Side-chain changes in a nanobody against a DUF4406 protein

The target is a DUF4406 domain-containing protein from Bacillota. Its binding site is built from helices and loops, and mixes charged side chains with aromatic and aliphatic ones.

Target sequence: MKKLFISQPMRGLKDEEILKAREEIRIKAEKEIGESVELIDSFIEDYPGEINKSIPVWYLGKSIQFLSQADVAYFGGDWRNARGCNIEHEIAVQYGINRLED

Starting nanobody (VHH): QVQLQESGGGLVQPGGSLRLSCAASGFTSSYLFMSWVRQAPGEGREWVSTIFFRTGRTYYADSVKGRFTIARDNVKNTLYLLMDSLKSDDTAVYYCARYENPDDDDLYWGQGTQVTVSS

Co-folded model of the target and the binder:
């Protein structure tokens, strides 16, 4: 079963809205790929303890570890206006990870 | 407009207890985690404790484990820090922080509340 990584902006969204958007993306990805996918569970509840200089970079590093498991990366929503999504997208481009894009 | 307001600081004797509160208002999104961070005079900020929204999972700095408890009331949108067995080293301004989205630097801070443990 192919593993799907989802990159989407989460700014201003409630948890249920994020989960709904992820399900919609799964459905679209399965239609485009023509097979069922397994969503990579990329919700991070680890904390680095003593504060690193940049918490956002630490979480981006964790997110990249999930991206490394992907057969396909789906860039959803208004991802082109989200810095983290753009960085993940550039990594996918430069390292040859298959992409789907809204 | 969003706001975090801390309260409950004050002067306390060593061995005493305090409960800090952080009231959140104006937020329309969920948070990833909320934290307490403290800063003593002339020092950098020191992380104290974190609680995650989704599961309520908690983390504590070694310096406060067993003495402090982070808690929340999601109905009242209020974060708490229950501090027991206070020491002079706990004297600091305590800040509440709310982290909604790590990818977009959605980090919000309160104004801080002073805790003074008399020596």
């Amino acid at each position: 079963m192919k593993k799907l990584f989802i990159s989407q902006p989460m700014r201003g969204l409630k948890d249920e809205e994020i989960l709904k958007a992820r399900e919609e993306i799964r459905i679209k990805a399965e239609k485009e790929i023509g097979e069922s996918v397994e969503l990579i569970d990329s919700f991070i509840e680890d904390y680095p303890g003593e504060i690193n200089k940049s918490i956002p970079v630490w979480y981006l590093g964790k997110s990249i570890q999930f991206l490394s498991q992907a057969d396909v990366a789906y860039f959803g929503g208004d991802w082109r206006n989200a810095r983290g999504c753009n960085i993940e997208h550039e990594i996918a481009v430069q390292y040859g990870i298959n992409r789907l894009e809204d | 407009q969003v706001q975090l307001q801390e309260s409950g600081g004050g002067l306390v004797q060593p061995g005493g207890s305090l409960r800090l509160s952080c009231a959140a208002s104006g937020f329309t999104s969920s948070y990833l985690f909320m934290s307490w961070v403290r800063q003593a005079p002339g020092e950098g900020r020191e992380w104290v404790s974190t609680i995650f929204f989704r599961t309520g999972r908690t983390y504590y700095a070694d310096s406060v484990k067993g003495r402090f408890t982070i808690a929340r009331d999601n109905v009242k949108n209020t974060l708490y820090l229950l501090m027991d067995s206070l020491k002079s080293d706990d004297t600091a301004v305590y800040y509440c922080a709310r982290y909604e989205n790590p990818d977009d630097d959605d980090l919000y801070w309160g104004q801080g509340t002073q805790v003074t443990v008399s020596s």

Residues are numbered sequentially along each chain, not by an antibody scheme. All structures here, and all verdicts on whether binding rises, falls or holds, are computed rather than measured.

In the starting model, binder CDR1 runs along target G12 to D15, CDR2 reaches target D15 and the loop from F43 to Y47, and CDR3 meets target R11, I55, P56 and Y59. Each design is made from, and compared with, the best design so far.

1. Q: Relative to the start, is the Y99R variant a tighter or a looser binder? A: Neither; predicted affinity is about the same. The CDR3 tyrosine rests against target I55 and P56, whereas arginine keeps only I55. Its long aliphatic stem may partly stand in for the ring. The starting design stays.

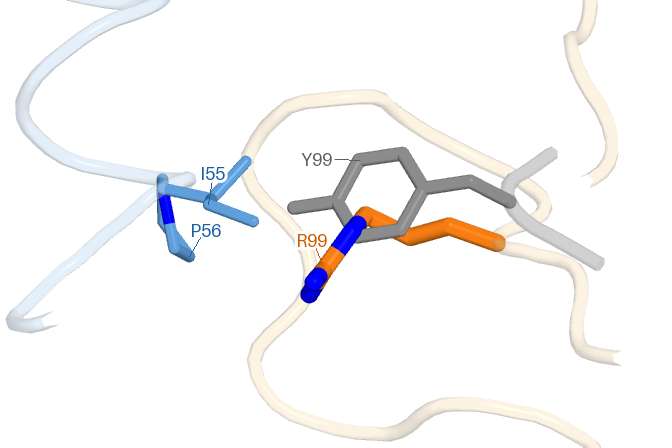
Y99R beside target I55 and P56, with the old side chain gray, the new one orange and target residues blue. Here and below, any dashes link polar atoms that lie close in one sampled model; some don't hold up in repeat predictions, and the text doesn't count them.

2. Q: Is Y59H/Y99Q/D106A worth making? A: Probably not; binding is predicted to fall. In CDR2, histidine preserves the tyrosine's hydrogen bond to the target E45 backbone and its contact with Y47. In CDR3, however, Q99 only grazes target I55, and A106 gives up the salt bridge to target R11. The CDR3 losses look the likelier cause, though no substitution is isolated.

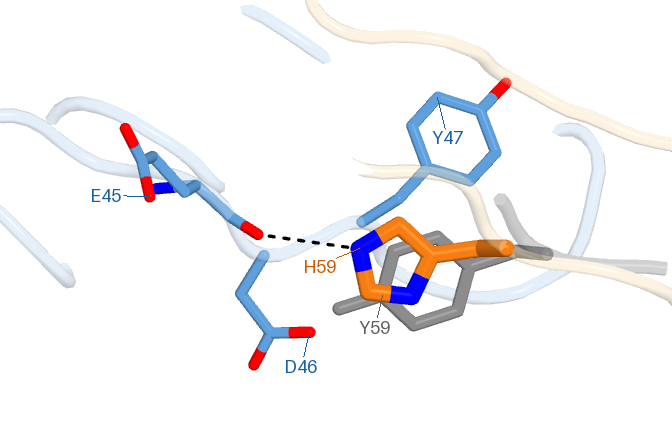
Binder Y59H near target E45, D46 and Y47.

3. Q: What is the verdict on D103Y: a help, a hindrance, or neither? A: Neither, really, by prediction. The CDR3 aspartate only brushes target M10 and G84. Tyrosine reaches target Y59, L60 and S63, and its backbone hydrogen-bonds to target R83. Meanwhile binder L32 leaves target Y59 and the CDR1 contacts shift, perhaps cancelling the benefit. The substitution is not kept.

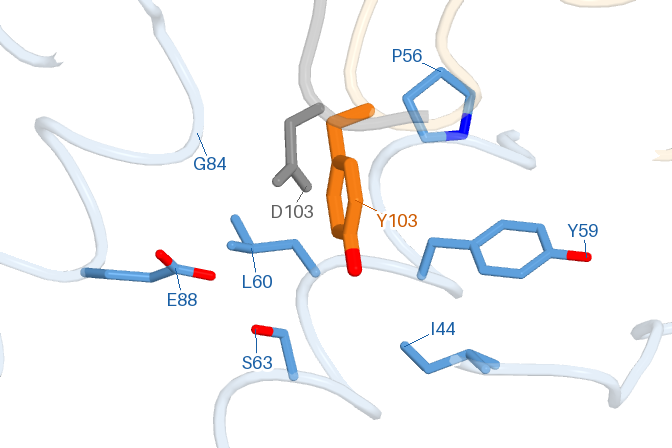
D103Y among target Y59, L60, S63 and G84.

4. Q: What is the net effect of F52P/R54E/Y99L on binding? A: A large predicted loss. Beforehand, binder F52 lies across target E45 to Y47, binder R54 pairs with target D15, and binder Y99 meets target I55 and P56. The variant cannot be placed reliably, so its contacts are unknown. Proline may distort CDR2, and glutamate may repel target D15.

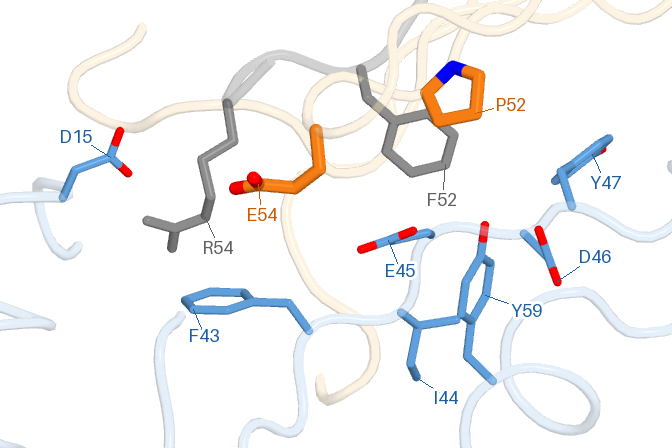
F52P/R54E with target D15 and F43 to Y47.

5. Q: Does R54G alone make a tighter or a looser binder? A: Far looser, the prediction says. Glycine removes the side chain that forms a salt bridge with target D15 and leans on target F43, and no dependable bound arrangement emerges. This suggests that the arginine anchors CDR2, although added backbone flexibility could also matter.

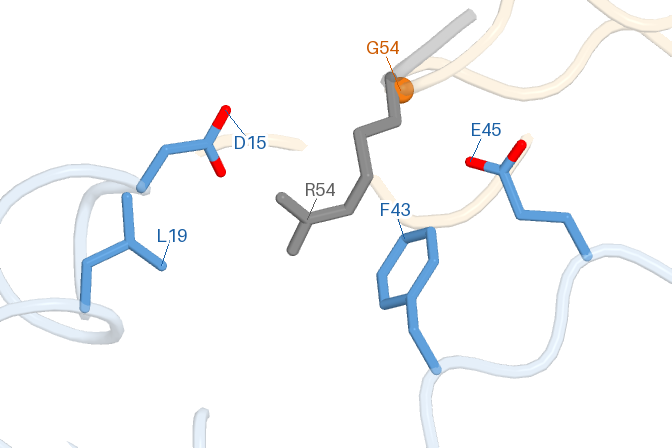
R54G near target D15, L19, F43 and E45.

6. Q: Is T28D/L32Y/T55S worth making? A: Probably, yes. A gain in binding is predicted. In CDR1, the leucine's contact with target Y59 gives way to a tyrosine that fits against target M10 and I44 and hydrogen-bonds to the I44 backbone. A ring tipped with a hydroxyl seems well suited to that mixed surface. Binder S55 keeps the threonine's hydrogen bond to target E45 and also bonds through its backbone, while D28, like T28, only skims target K14. The credit cannot be divided from this design alone, which becomes the best design so far.

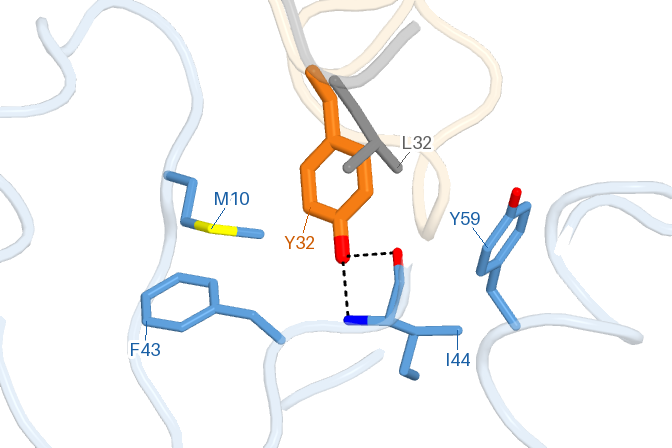
L32Y among target M10, F43, I44 and Y59.

7. Q: Is the reversal D28T a help, a hindrance, or neither? A: A predicted hindrance. Threonine actually touches more than aspartate, meeting target G12 and K14 and bonding to the L13 backbone. But binder S30 loses its own backbone pairing with target L13 and its contact with K14. A negative charge near that lysine may help seat CDR1, and D28 stays.

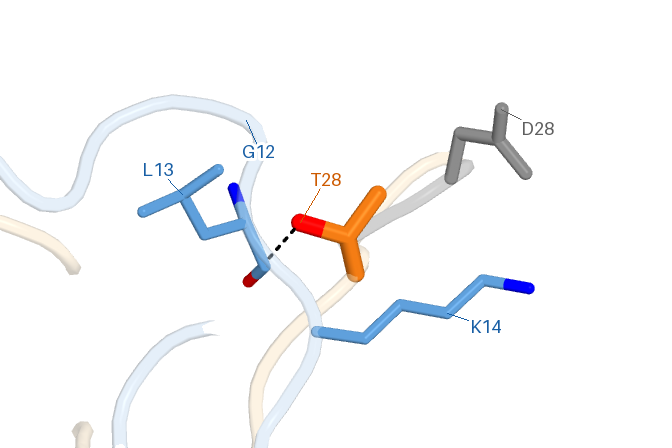
D28T beside target G12, L13 and K14.

8. Q: What is the net effect of P102T? A: A net loss in modelled binding. The CDR3 proline sits against the ring of target Y59, whereas threonine meets target M10 instead. Binder S30 also loses its backbone pairing with target L13. Proline's rigidity may hold CDR3 in a shape that suits the wider interface.

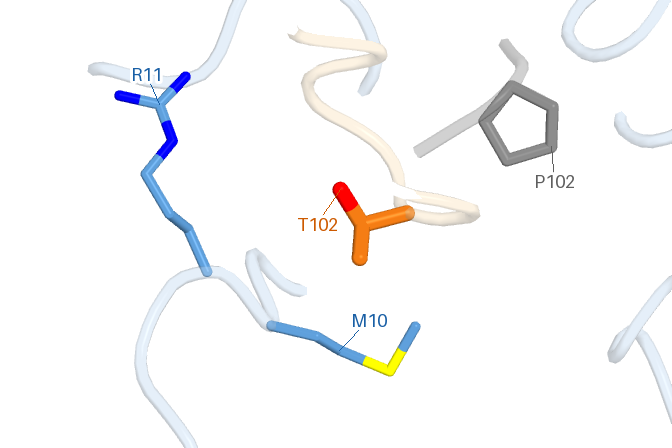
P102T near target M10 and R11, with the old binder laid onto the new pose.

9. Q: Relative to the best design so far, is D28E/S35Q/D105Q tighter or looser? A: Much looser, as computed. Binder Q35 gains a hydrogen bond to target Y47, which serine hardly reaches, and E28 makes only glancing contact with target G12 to D15. In CDR3, Q105 forfeits the salt bridge that aspartate makes with target R83. That loss, or crowding by the larger Q35, could be responsible.

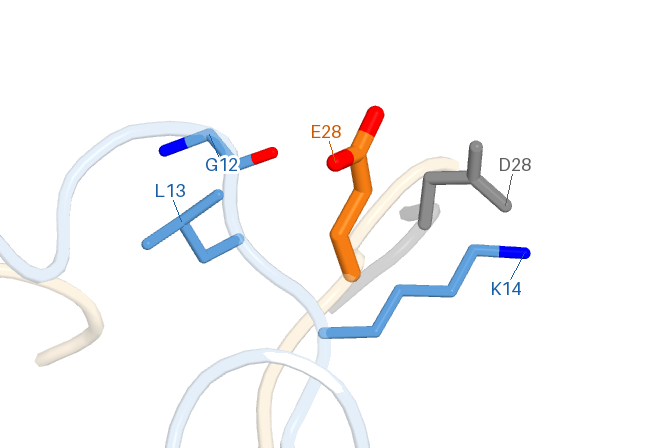
D28E near target G12, L13 and K14, with the old binder superimposed on the new pose.

10. Q: Is L107P worth trying? A: Probably, yes; binding is predicted to rise. Neither leucine nor proline makes lasting contact with the target from this CDR3 position, so local contacts do not explain the result. Elsewhere, binder D28 gains a salt bridge with target K14. Proline may act indirectly by restraining the loop. L107P is carried forward.

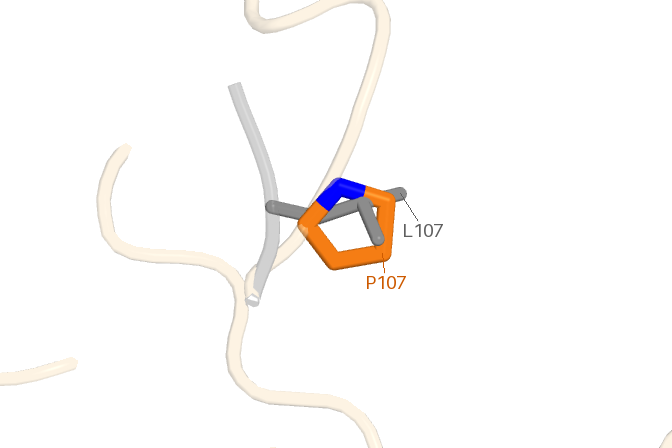
L107P, with no target residue close enough to draw.

11. Q: What is the verdict on N101D/D103L? A: A help to predicted binding. Where asparagine only brushes target M10 and R11, binder D101 settles against M10 and hydrogen-bonds to its backbone. Binder L103 trades the aspartate's salt bridge to target R83 and bond to G84 for nonpolar contact with target Y59, L60 and G84, while keeping its backbone bond to R83. Covering this hydrophobic patch plausibly repays the lost charge pair, though either substitution could drive the gain. Both join the best design so far.

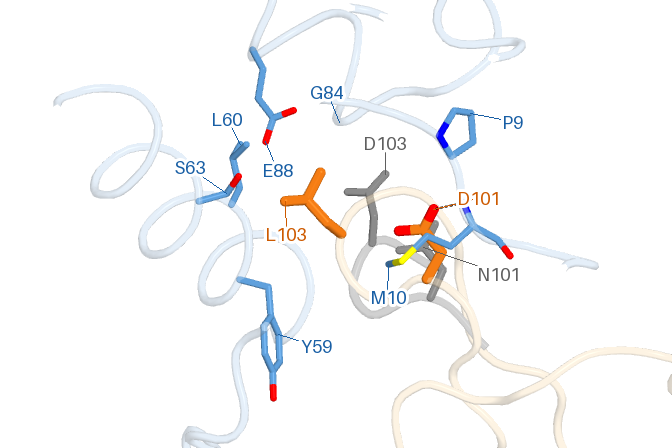
N101D/D103L among target M10, Y59, L60 and G84.

12. Q: What net effect does P102I have? A: A large loss in predicted binding. Isoleucine keeps the proline's contact with target Y59 and adds I55 and P56. Yet CDR1 shifts: binder D28 loses its salt bridge to target K14, and S29 leaves target G12 and L13. Extra hydrophobic contact apparently cannot replace the backbone shape that proline imposes.

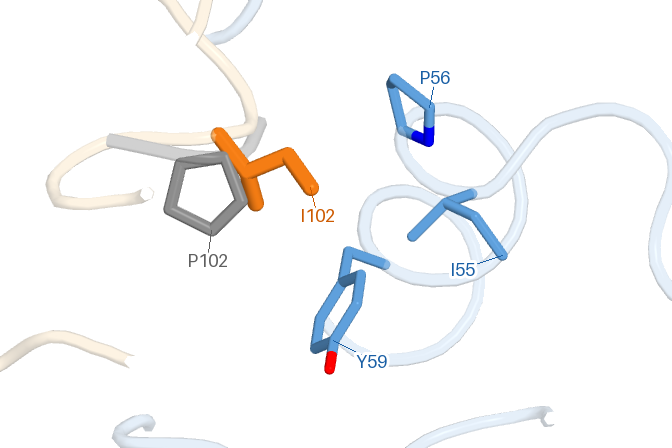
P102I beside target I55, P56 and Y59.

13. Q: Is the E100Q variant a tighter or a looser binder? A: Looser, by prediction. Glutamate hydrogen-bonds to the target G12 backbone, while the similarly sized glutamine scarcely reaches it. Binder D104 also loses its bond to target C85, and D106 its salt bridge to target R83. The carboxylate may therefore help position the rest of CDR3.

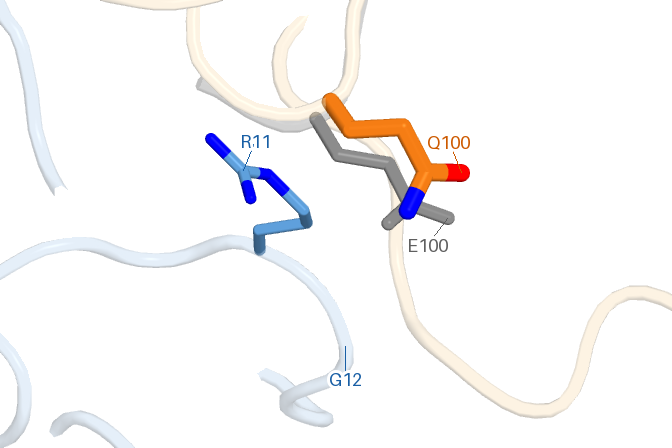
E100Q beside target R11 and G12.

14. Q: Is D28T/L103D worth making? A: Probably not; weaker binding is expected. Binder T28 cannot keep the salt bridge to target K14. Binder D103 regains a salt bridge with target R83 but abandons the leucine's contacts with target Y59 and L60. Both may contribute, but since D28T is unfavorable alone in design 7, the cost of L103D is uncertain.

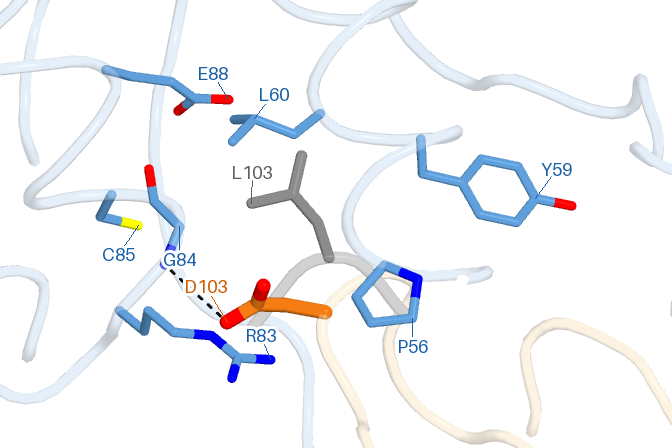
L103D among target Y59, L60, R83 and G84.

15. Q: Is F52K a help, a hindrance, or neither? A: A major hindrance in the model. Lysine retains the phenylalanine's contacts with target E45 and Y47, and adds hydrogen bonds to target Y59 and the backbone of I44 to D46. These contacts do not explain the drop. Burying a charge may cost more than the bonds return, and CDR1 also loses contacts with target G12 and L13.

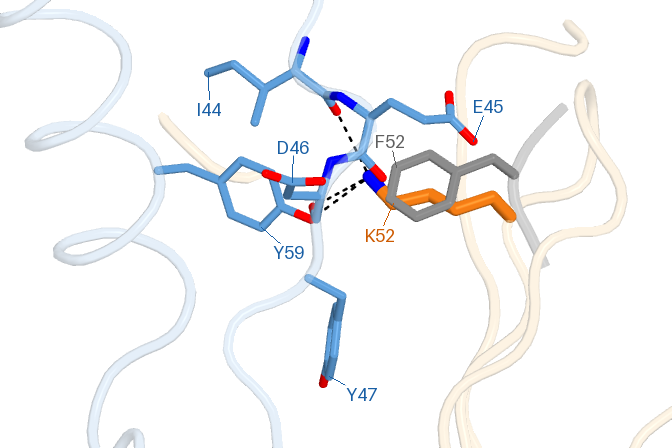
F52K with target I44 to Y47 and Y59.

16. Q: What is the net effect of S30Y/L103M? A: A net loss in computed binding. Binder Y30 reaches target I18 but lacks the serine's hydrogen bonds to the target L13 and D15 backbone. Binder M103 keeps target L60 and G84 while exchanging Y59 for E88. A bulky ring may unseat CDR1, though the methionine's share cannot be separated.

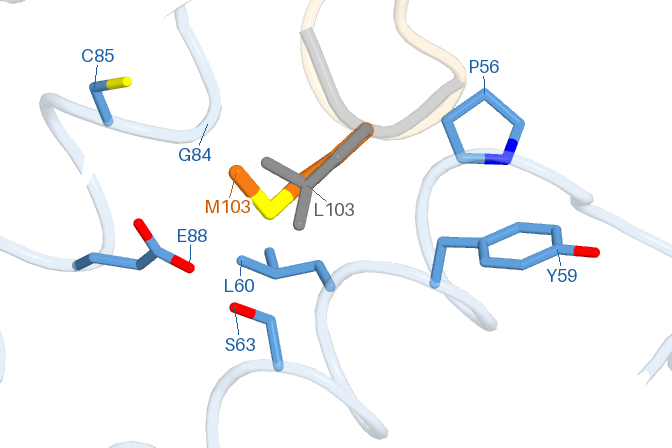
L103M among target Y59, L60, G84 and E88.

17. Q: Relative to the best design so far, is Y32D tighter or looser? A: Far looser, as predicted. The tyrosine nestles among target M10, F43 and I44 and bonds to the I44 backbone, whereas aspartate holds no stable contact. A short, charged side chain probably leaves this largely nonpolar space unfilled.

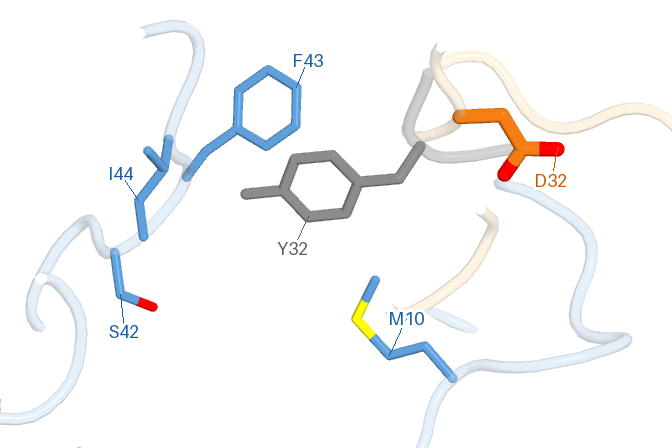
Y32D near target M10, S42, F43 and I44.

18. Q: Is P102E worth trying? A: Probably not; binding is predicted to fall sharply. Glutamate still touches target Y59, but binder S29 and S30 lose their contacts with target G12 and L13. Polar, hydrophobic and charged replacements all fare worse here, which points to proline's ring geometry as the useful feature.

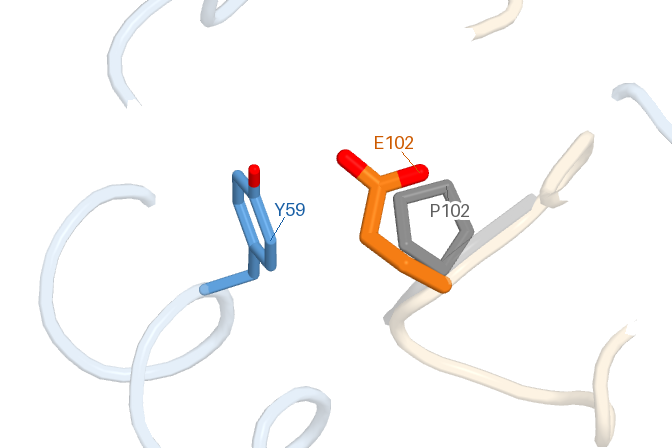
P102E beside target Y59.

19. Q: What is the verdict on T50M? A: A hindrance to modelled binding. Both side chains contact target Y47 from CDR2. With methionine, however, binder F33 and F52 lose touch with that ring, and binder W47 leaves target G49. The longer side chain seems to crowd its aromatic neighbors away from the target.

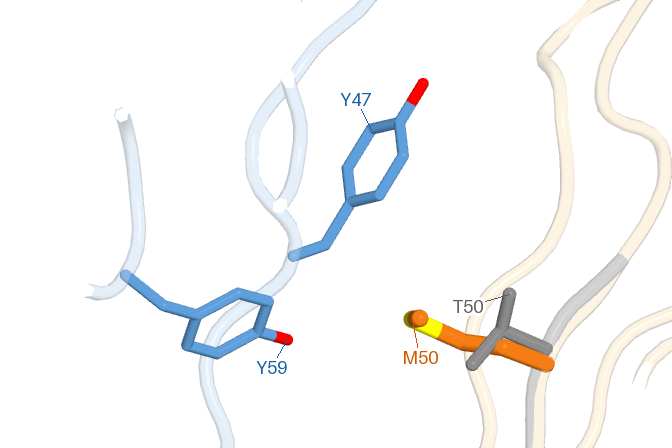
T50M near target Y47 and Y59.

The best design overall is design 11, which carries T28D/L32Y/T55S/N101D/D103L/L107P. It is predicted to bind far better than the start, and its interface is modelled with confidence.

Final sequence: QVQLQESGGGLVQPGGSLRLSCAASGFDSSYYFMSWVRQAPGEGREWVSTIFFRSGRTYYADSVKGRFTIARDNVKNTLYLLMDSLKSDDTAVYYCARYEDPLDDDPYWGQGTQVTVSS

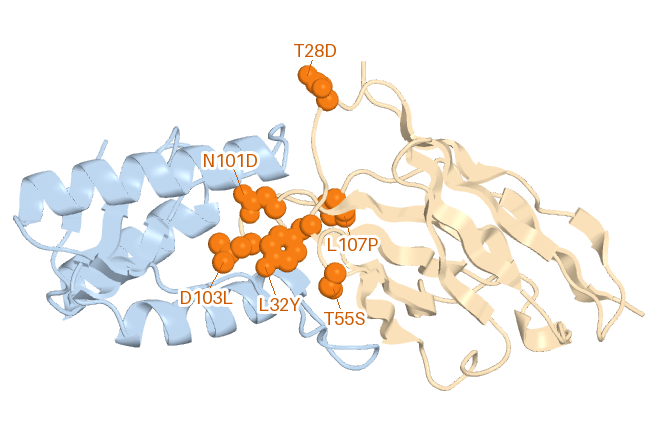
The final complex, with the target pale blue, the binder pale orange and side chains that differ from the start as orange spheres.

In CDR1, the predictions favor aspartate at 28 facing target K14, and tyrosine at 32 against target M10, F43 and I44. A small residue at 30, pairing with the target L13 backbone, also appears useful.

In CDR2, they favor arginine at 54 for target D15 and F43. Target Y47 is best served by a compact threonine at binder position 50, with binder F33, W47, F52 and Y59 around the ring. Either serine or threonine at 55 can hydrogen-bond to target E45.

In CDR3, they favor proline at 102 against target Y59, proline at 107 away from the interface, and glutamate at 100 for the target G12 backbone. Binder D101 and L103 are favored as a pair, engaging target M10 and the patch at target Y59 and L60. The acidic run from binder D104 to D106 complements target R11, R83 and the G84 and C85 backbone.

The predictions argue against lysine at binder position 52, aspartate at 32, extra bulk at 50, neutralizing E100, and removing R54 or P102. They also caution against judging a substitution by its own contacts, since several designs gain contacts locally yet fare worse as CDR1 shifts along the target's G12 to D15 stretch.